The target is a Nif11 domain-containing protein from Planktothricoides.

Target sequence: MVSTNNWGITNETKEMFKHRVNPIVEHFLSTDTLFENLNRDEMIEVMVDAFSKNFSAEQLENMSDETLTAKIRSVLGLEALSHLFDDWTPEQIAEYEAAVKDVRRTW

Starting antibody Fv, with heavy (HC) and light (LC) chains each numbered sequentially: VH: QVQLVQSGAEVKKPGASVKVSCKASGYTFTTYFMQWVRQAPGQGLEWMGEILYRTDKTEYTENFKDRVTMTRDTSTSTVYMELSSLRSEDTAVYYCAREDLNPRQGTPTVVWGQGTLVTVSS VL: DIQMTQSPSSLSASVGDRVTITCGASENIENSLNWYQQKPGKAPKLLIYGASRLEDGVPSRFSGSGSGTDFTLTISSLQPEDFATYYCQNNWSDVLTFGQGTKVEIK

A model of the two together, with the target as the first chain:
């Protein structure tokens, strides 16, 4: 398979994905201080971009809520921490390293 | 486009150490692993270990963990691999390979250095 | 460390042949497996990632399949430029071990 997934064929598939992702992103942004400076609407578009390039619509439909949530957290972790330079806490280091390993392993 | 330039060939005696550098140039994304892979003459690829550039977290294979150290210098965009207690069987070409981790790209980006020949002989 | 075992270690084939190379992992690595091609004097080139996804610019005659512990690289119609050594690489664990390689030679 050479090409990326093209589930942008219908707006319905994109909107169903956003509907599923919205509450997950809102939850993380409201409950985890690591993500407090991230913009919700920007992160939703980041998820659409990342997932559409890595998974087919069928793979997304078959993806459990637990797996989807874990992948969303990994991407949020990379977005939050990629711009911090020298002030990470041990917890932030661990979050970043876990997110990086998840992206390498499963994306 | 990122390019990786490695330090030049080295000739060492058994028991010495060698430190190979790998310098990134061009656009540099900070979330990446720098991996080190060696290949002895006529032999296969042997993955030695890696460093996560942003945090300097390292992972080494069991075979190398007691002799290898990987470090990075963020001011020069350079990663180093040092192999100690050299033996003749350490004669190999040593490659650095950079793996960028960006889910928004959709395909992995892996860039290889040109290789550094290390010869260990008495 | 996960051990990766390729078979065969070498093979001779003619242009146009279908070539199959197998790779076994010592433990479950899901679909997290890379295939590399290496020609003499050159750095390795990534062909396939995620067990079955072709890297950009790789000809469609290359395909990968498998999951868990058993993986296969197939070249559907061998071309002169495909004579090279092929390596599988575990991409699941903390250490990304290679198989020992399979040399594909012209008959």
């Amino acid at each position: 398979m050479v090409s990326t997934n093209n589930w942008g064929i219908t707006n319905e598939t994109k909107e169903m994905f956003k509907h599923r992702v919205n509450p997950i992103v809102e939850h993380f942004l409201s409950t985890d201080t690591l993500f407090e400076n991230l913009n919700r609407d920007e992160m939703i578009e980041v998820m659409v971009d990342a997932f559409s390039k890595n998974f087919s619509a069928e793979q997304l439909e078959n993806m459990s809520d637990e797996t989807l949530t874990a992948k969303i957290r990994s991407v949020l972790g990379l977005e939050a921490l990629s711009h911090l330079f020298d002030d990470w806490t041990p917890e932030q280091i661990a979050e970043y390293e876990a997110a990086v390993k998840d992206v390498r392993r499963t994306w | 486009q990122v390019q990786l330039v490695q330090s030049g060939a080295e000739v060492k005696k058994p028991g010495a150490s060698v430190k190979v550098s790998c310098k990134a140039s061009g656009y540099t994304f900070t979330t990446y692993f720098m991996q080190w892979v060696r290949q002895a003459p006529g032999q296969g690829l042997e993955w030695m270990g890696e460093i996560l550039y942003r945090t300097d977290k390292t992972e080494y294979t069991e075979n190398f963990k007691d002799r290898v150290t990987m470090t990075r210098d963020t001011s020069t965009s350079t990663v180093y691999m040092e192999l100690s207690s050299l033996r003749s069987e350490d004669t190999a070409v040593y490659y650095c390979a950079r793996e960028d981790l960006n889910p928004r790209q959709g395909t992995p980006t892996v860039v290889w250095g040109q290789g550094t020949l290390v010869t260990v002989s008495s | 460390d996960i051990q990766m075992t390729q078979s065969p270690s070498s093979l001779s084939a003619s242009v146009g042949d279908r070539v199959t190379i197998t790779c076994g992992a010592s433990e479950n690595i899901e679909n997290s497996l890379n295939w590399y091609q290496q020609k003499p004097g050159k750095a390795p080139k990534l062909l396939i990632y995620g067990a079955s996804r072709l890297e950009d610019g790789v000809p469609s005659r290359f395909s990968g399949s498998g999951s868990g512990t058993d993986f296969t690289l197939t070249i559907s119609s061998l071309q002169p430029e495909d004579f090279a050594t092929y390596y599988c690489q575990n991409n699941w664990s903390d250490v990304l071990t290679f198989g020992q390689g399979t040399k594909v030679e012209i008959k």

All structures here are computed models, and the binding outcomes are predictions drawn from them rather than measurements.

Mutant 1 carries LC L54Y and LC D56G, at CDR-L2 positions that make no lasting contact with the target. Predicted affinity is essentially unchanged, and the starting design remains the template. Neither new residue engages the target, which probably explains the indifference.

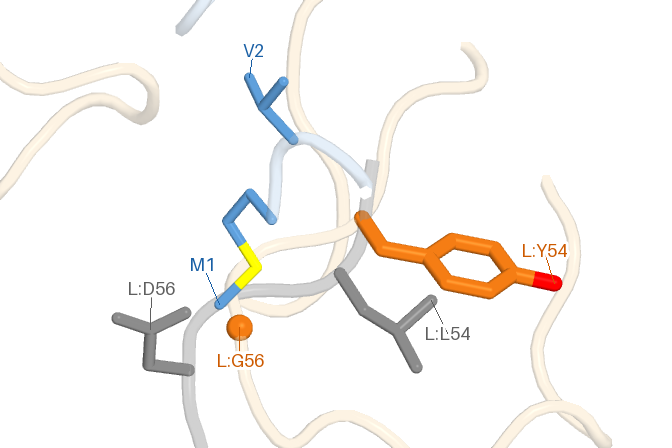
LC L54Y and LC D56G with target M1 and V2; old side chains are gray, new ones orange and target residues blue. Only one of the repeated predictions is pictured each time, with dashes for its possible hydrogen bonds; a bond that most other predictions lack is treated as absent in the text.

Mutant 2 pairs HC K57L with LC N91Y. The lysine lies against target E97, and the asparagine hydrogen-bonds to the backbone of target R104. The mutant is about level by the score and is not adopted. Leucine still meets E97, while tyrosine trades the hydrogen bond for packing against target R104 and R105. That packing may offset the contacts with target K101 that HC F33 and HC E59 lose.

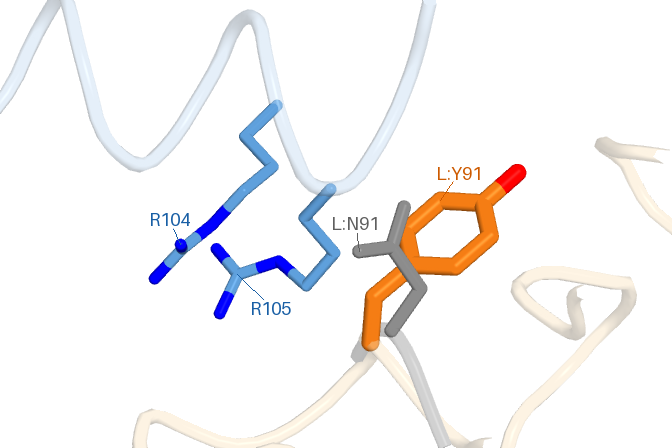
LC N91Y with target R104 and R105.

Mutant 3 combines HC R104F and LC D94W. The arginine forms salt bridges with target D49 and E79, touches V46 and makes a backbone hydrogen bond with K53; the aspartate pairs with target K101. Predicted affinity decreases sharply. No reliable binding pose emerges, plausibly because aromatic rings cannot replace either charge pairing.

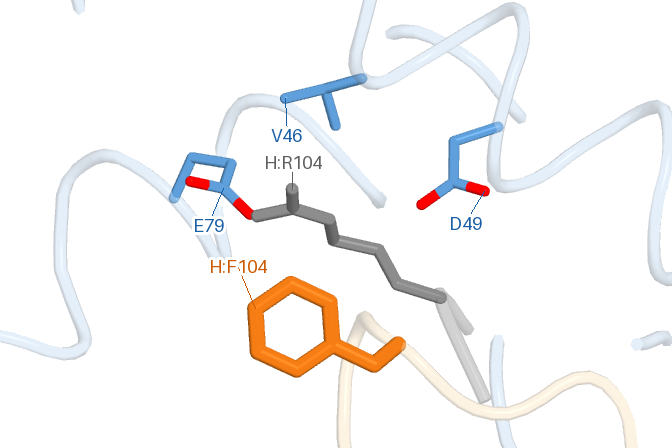
HC R104F, laid onto the template's pose, with target V46, D49 and E79.

In mutant 4, HC L52Y replaces a leucine resting on target Y96 and E97, and LC N91K replaces the asparagine bonded to the backbone of target R104. The pair is predicted to destabilize the complex severely. The pose is uncertain, but tyrosine may crowd the target helix, and lysine may be repelled by target R104 and R105.

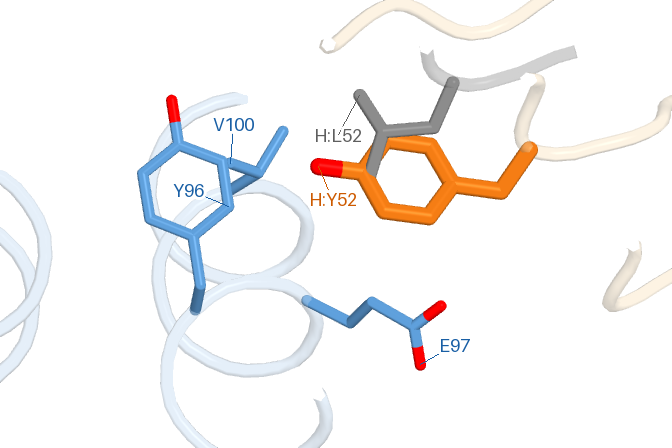
HC L52Y with target Y96, E97 and V100.

Mutant 5 introduces HC T30S, HC E99D and HC G106N. The glutamate forms a salt bridge with target R104, while the threonine grazes target Y96 and the glycine grazes target K53 and N54. This mutant is predicted to bind more weakly, and its contacts cannot be assigned with confidence. Aspartate may be too short for the bridge, or CDR-H3 may need the glycine's flexibility.

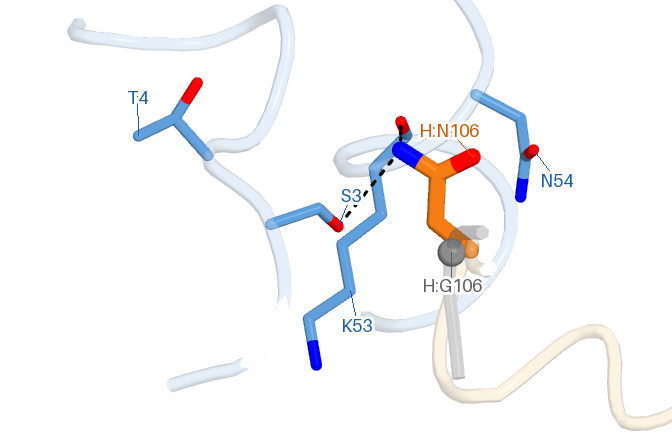
HC G106N with target S3, T4, K53 and N54.

Mutant 6, HC R104Y with LC D94L, changes the arginine paired with target D49 and E79 and the aspartate paired with target K101. It is far inferior by the score and has no dependable pose. As in mutant 3, lost salt bridges are the likely cause, though neither mutant shows which position matters more.

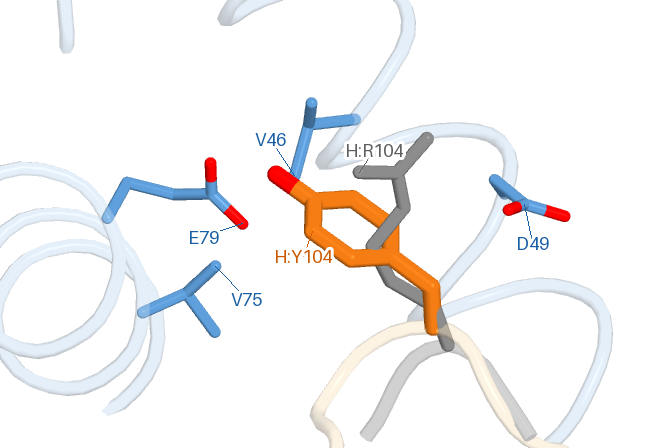
HC R104Y, laid onto the template's pose, with target V46, D49, V75 and E79.

Mutant 7 makes HC T31I and HC F33Y in CDR-H1. The threonine touches and hydrogen-bonds to target Y96, and the phenylalanine lies against target V100, K101 and R104. Predicted affinity increases greatly, and this becomes the template. Isoleucine contacts target L78 and V100 as well as Y96, while tyrosine keeps V100 and R104. Fuller coverage of this nonpolar patch may outweigh the polar contacts lost, including HC E59 with target K101 and LC R53 with target W107. The two substitutions cannot be credited separately.

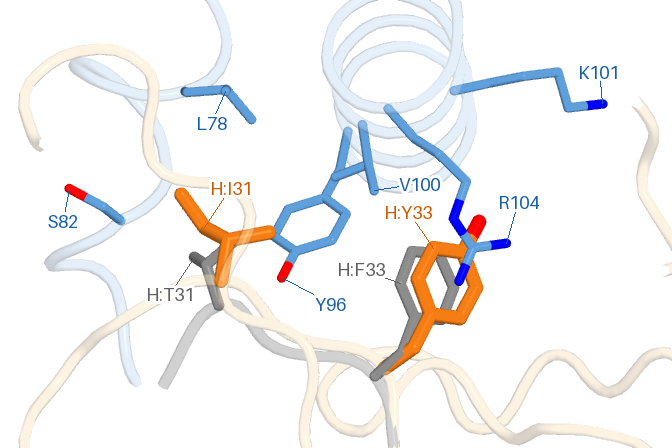
HC T31I and HC F33Y with target L78, Y96, V100, K101 and R104.

Mutant 8 combines HC Y33F, HC L52N and HC R54F. The tyrosine touches target V100 and R104, and the leucine sits by target Y96 and E97. The arginine rests on target W88 and Y96 and hydrogen-bonds to the backbone of L84 and D86. Binding is predicted to be much weaker. Without a trustworthy pose, lost hydrogen bonds and poorer CDR-H2 packing are only plausible explanations.

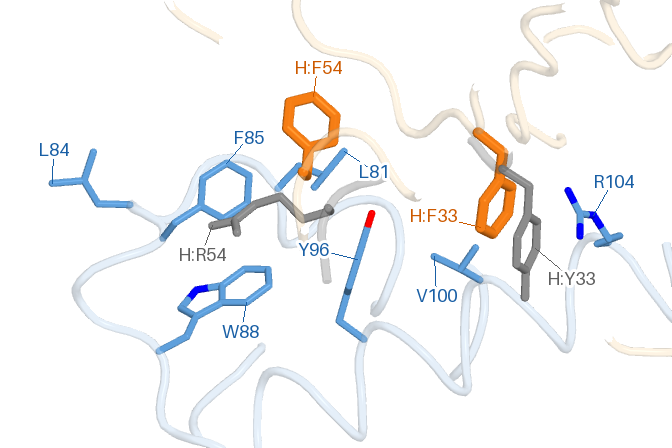
HC R54F and HC Y33F with target L84, W88, Y96, V100 and R104.

Mutant 9 alters CDR-H3 with HC Q105R and HC T107G. The glutamine only brushes target K53, and the threonine has no persistent contact. The substitutions are predicted to stabilize the complex, and both enter the template. The new arginine makes a backbone hydrogen bond with target N54 and the glycine just reaches that residue, while HC R104 loses its bridge to target E79. The gain may come from the loop settling differently against N54.

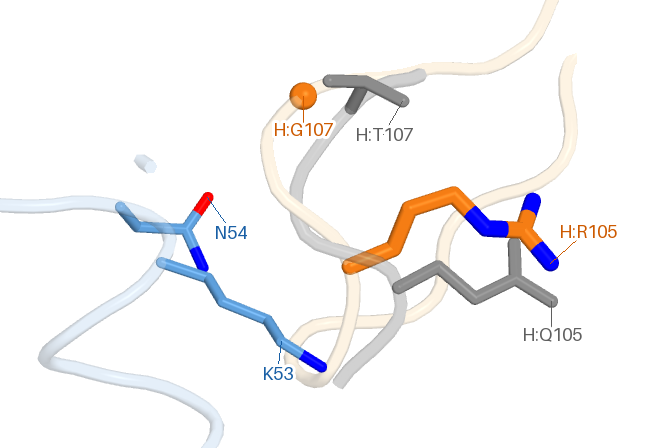
HC Q105R and HC T107G with target K53 and N54.

Mutant 10 carries HC Y33F and HC R54L. The tyrosine contacts target V100 and R104; the arginine contacts target W88 and Y96 and bonds to the L84 backbone. A large decrease in predicted affinity follows. Phenylalanine adds target K101, and leucine meets target L81, L84 and Y96 without a hydrogen bond. Although some contacts are gained elsewhere, HC L52 loses target Y96 and HC T55 loses target W88, suggesting that the arginine helps seat CDR-H2.

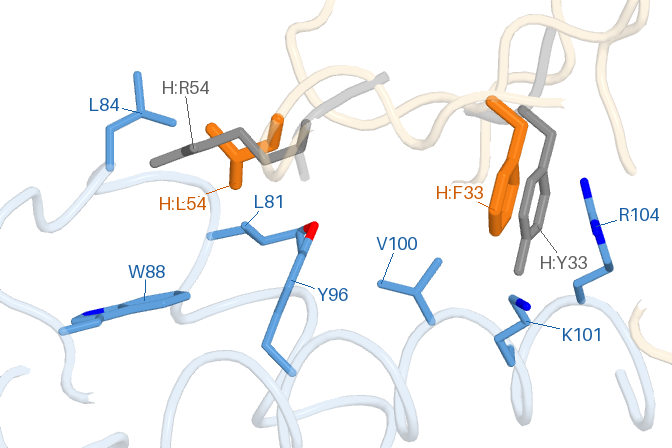
HC R54L and HC Y33F with target L81, L84, W88, Y96, V100 and R104.

Mutant 11 introduces HC I31H and HC R105H. The isoleucine sits among target L78, Y96 and V100, and the arginine has a backbone hydrogen bond with target N54. The complex is predicted to be strongly destabilized. HC H31 hydrogen-bonds to target Y96 and the L78 backbone and touches S82, but leaves V100; HC H105 disengages. The new hydrogen bonds perhaps fail to repay the burial of a polar ring and the loss at N54.

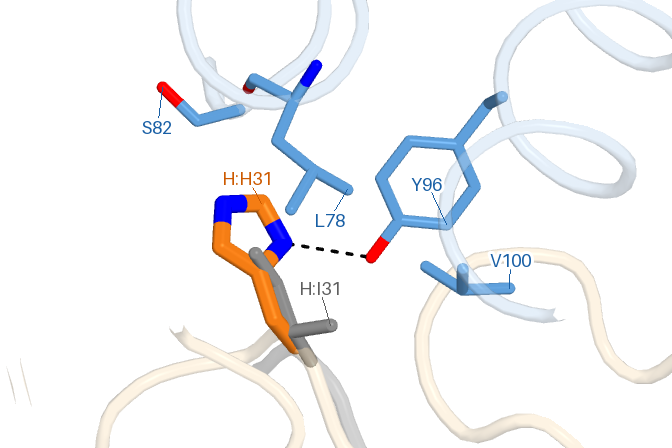
HC I31H with target L78, S82, Y96 and V100.

Mutant 12 has HC D56G, LC N31S and LC N91T. The aspartate stays clear of the target, LC N31 skims target R105, and LC N91 bonds to the backbone of target R104. It is inferior by the score. Glycine and serine make no lasting contact, and threonine hardly reaches target R104 and R105. Unlike the tyrosine of mutant 2, it seems to offer little packing in exchange for the hydrogen bond.

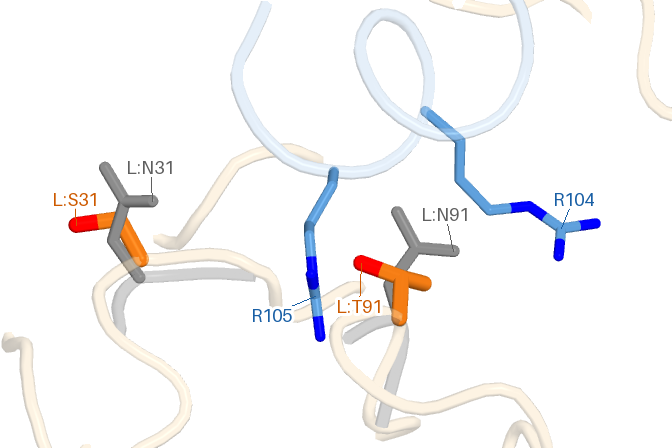
LC N91T and LC N31S with target R104 and R105.

Mutant 13 combines HC L101P, LC D56E and LC N91L. The leucine lies against target V103 and R104, the asparagine bonds to that arginine's backbone, and the aspartate has no regular partner. Predicted affinity decreases steeply, and the binder cannot be placed reliably. Proline may distort CDR-H3, and the side chain of LC L91 cannot hydrogen-bond.

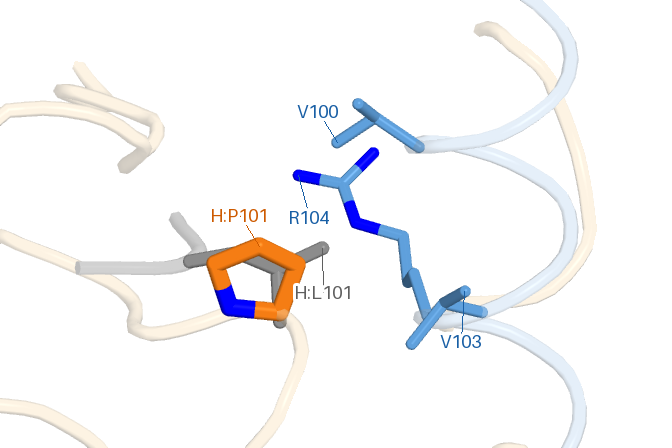
HC L101P with target V100, V103 and R104.

Mutant 14 pairs HC T30L with HC Y33F. The threonine lightly touches target S82 and Y96, and the tyrosine rests on target V100 and R104. The mutant is predicted to bind more weakly. Leucine contacts target L78, S82 and Y96, with a backbone hydrogen bond to Y96, and phenylalanine keeps the tyrosine's partners. HC R104 regains target E79, while HC R105 loses target N54. These contacts do not readily explain the decline.

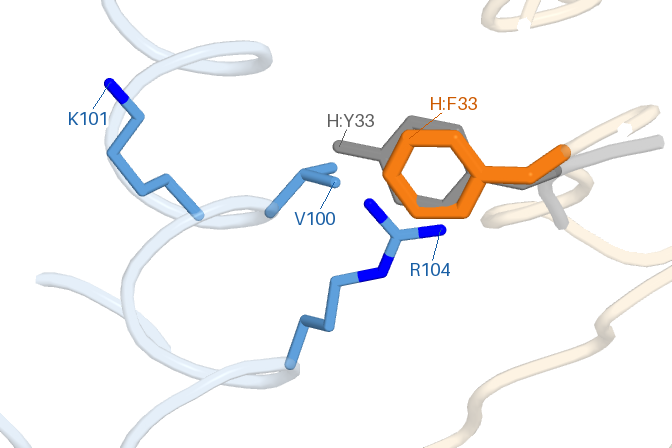
HC Y33F with target V100, K101 and R104.

Mutant 15 replaces three arginines through HC R54W, HC R104N and LC R53W. The first engages target L84, W88 and Y96, the second target V46, D49 and K53, and the third target N54 and W107. By the score it is far inferior, and no convincing pose is found. Removing a salt bridge and several hydrogen-bonding groups at once probably loosens too much of the interface.

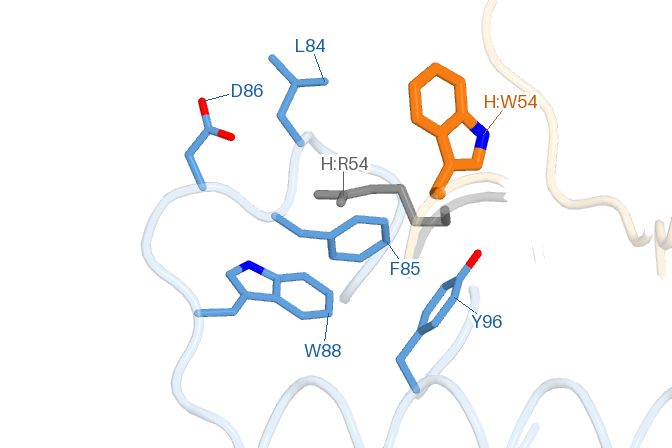
HC R54W with target L84, F85, D86, W88 and Y96.

Mutant 16 makes HC T55V and HC E99R. The threonine nestles against target W88, I93, Y96 and E97, hydrogen-bonding to E97, and the glutamate pairs with target R104. Much weaker binding is predicted. Valine keeps the nonpolar contacts but loses E97, and HC R99 scarcely meets target R104. Charge repulsion and the missing hydroxyl may both contribute.

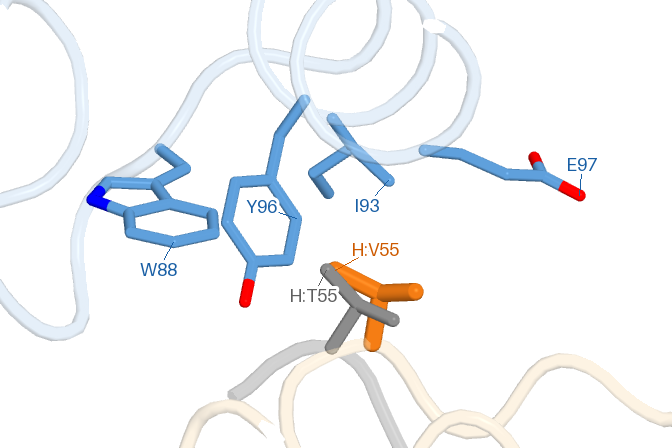
HC T55V with target W88, I93, Y96 and E97.

Mutant 17 carries HC F29S, HC Y53W and HC T109E, one in each HC CDR, all at positions without sustained target contact. It is predicted to bind more tightly and becomes the template. The new residues also stay off the target. Elsewhere, HC T30 gains a backbone hydrogen bond to target Y96, HC L101 reaches target V100 and HC R104 recovers target E79, while HC R105 loses its bond to target N54. Any benefit is probably indirect, through loop shape.

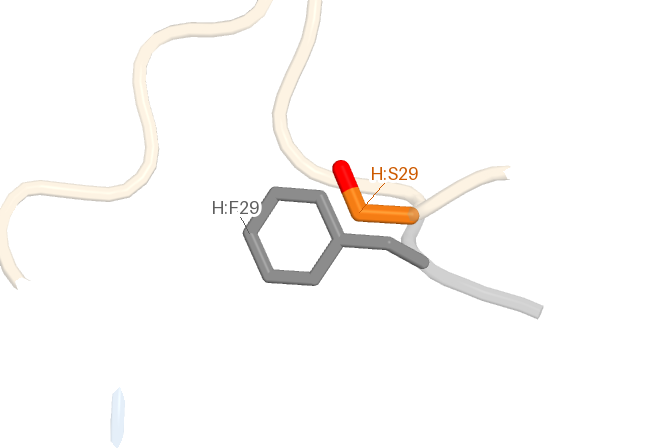
HC F29S, with no target residue near enough to draw.

The best design overall is mutant 17, which carries HC F29S, T31I, F33Y, Y53W, Q105R, T107G and T109E with an unchanged LC. Its interface is modeled with confidence, and it is predicted to bind far more tightly than the starting design.

Final sequence: VH: QVQLVQSGAEVKKPGASVKVSCKASGYTSTIYYMQWVRQAPGQGLEWMGEILWRTDKTEYTENFKDRVTMTRDTSTSTVYMELSSLRSEDTAVYYCAREDLNPRRGGPEVVWGQGTLVTVSS VL: DIQMTQSPSSLSASVGDRVTITCGASENIENSLNWYQQKPGKAPKLLIYGASRLEDGVPSRFSGSGSGTDFTLTISSLQPEDFATYYCQNNWSDVLTFGQGTKVEIK

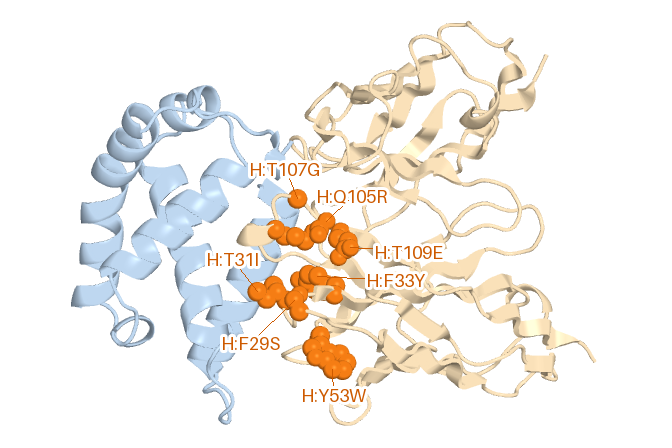
The final complex, with the target pale blue, the binder pale orange and side chains that differ from the start as orange spheres.

The predictions favor a binder that covers the nonpolar surface around target L78, Y96 and V100 and matches the charges beside it. HC I31 with HC Y33 suits that surface, supported by HC L52, L101 and P103. Acidic side chains at HC 50 and 99 pair with target R104, one at LC 94 pairs with target K101, and arginine at HC 104 meets target D49 and E79. CDR-H2 appears to need side chains that both pack and hydrogen-bond: HC R54 at the target L84 backbone and HC T55 at target E97. HC R105 with HC G107 is favored near target N54, and LC 91 fares best with asparagine or possibly tyrosine.

The predictions argue against neutralizing or reversing the salt-bridging residues, placing hydrophobic side chains at HC 54, or introducing histidine at HC 31 or proline at HC 101. Every mutant that returns HC 33 to phenylalanine is also inferior. Because all of these substitutions come in combinations, each preference at a single position remains an inference.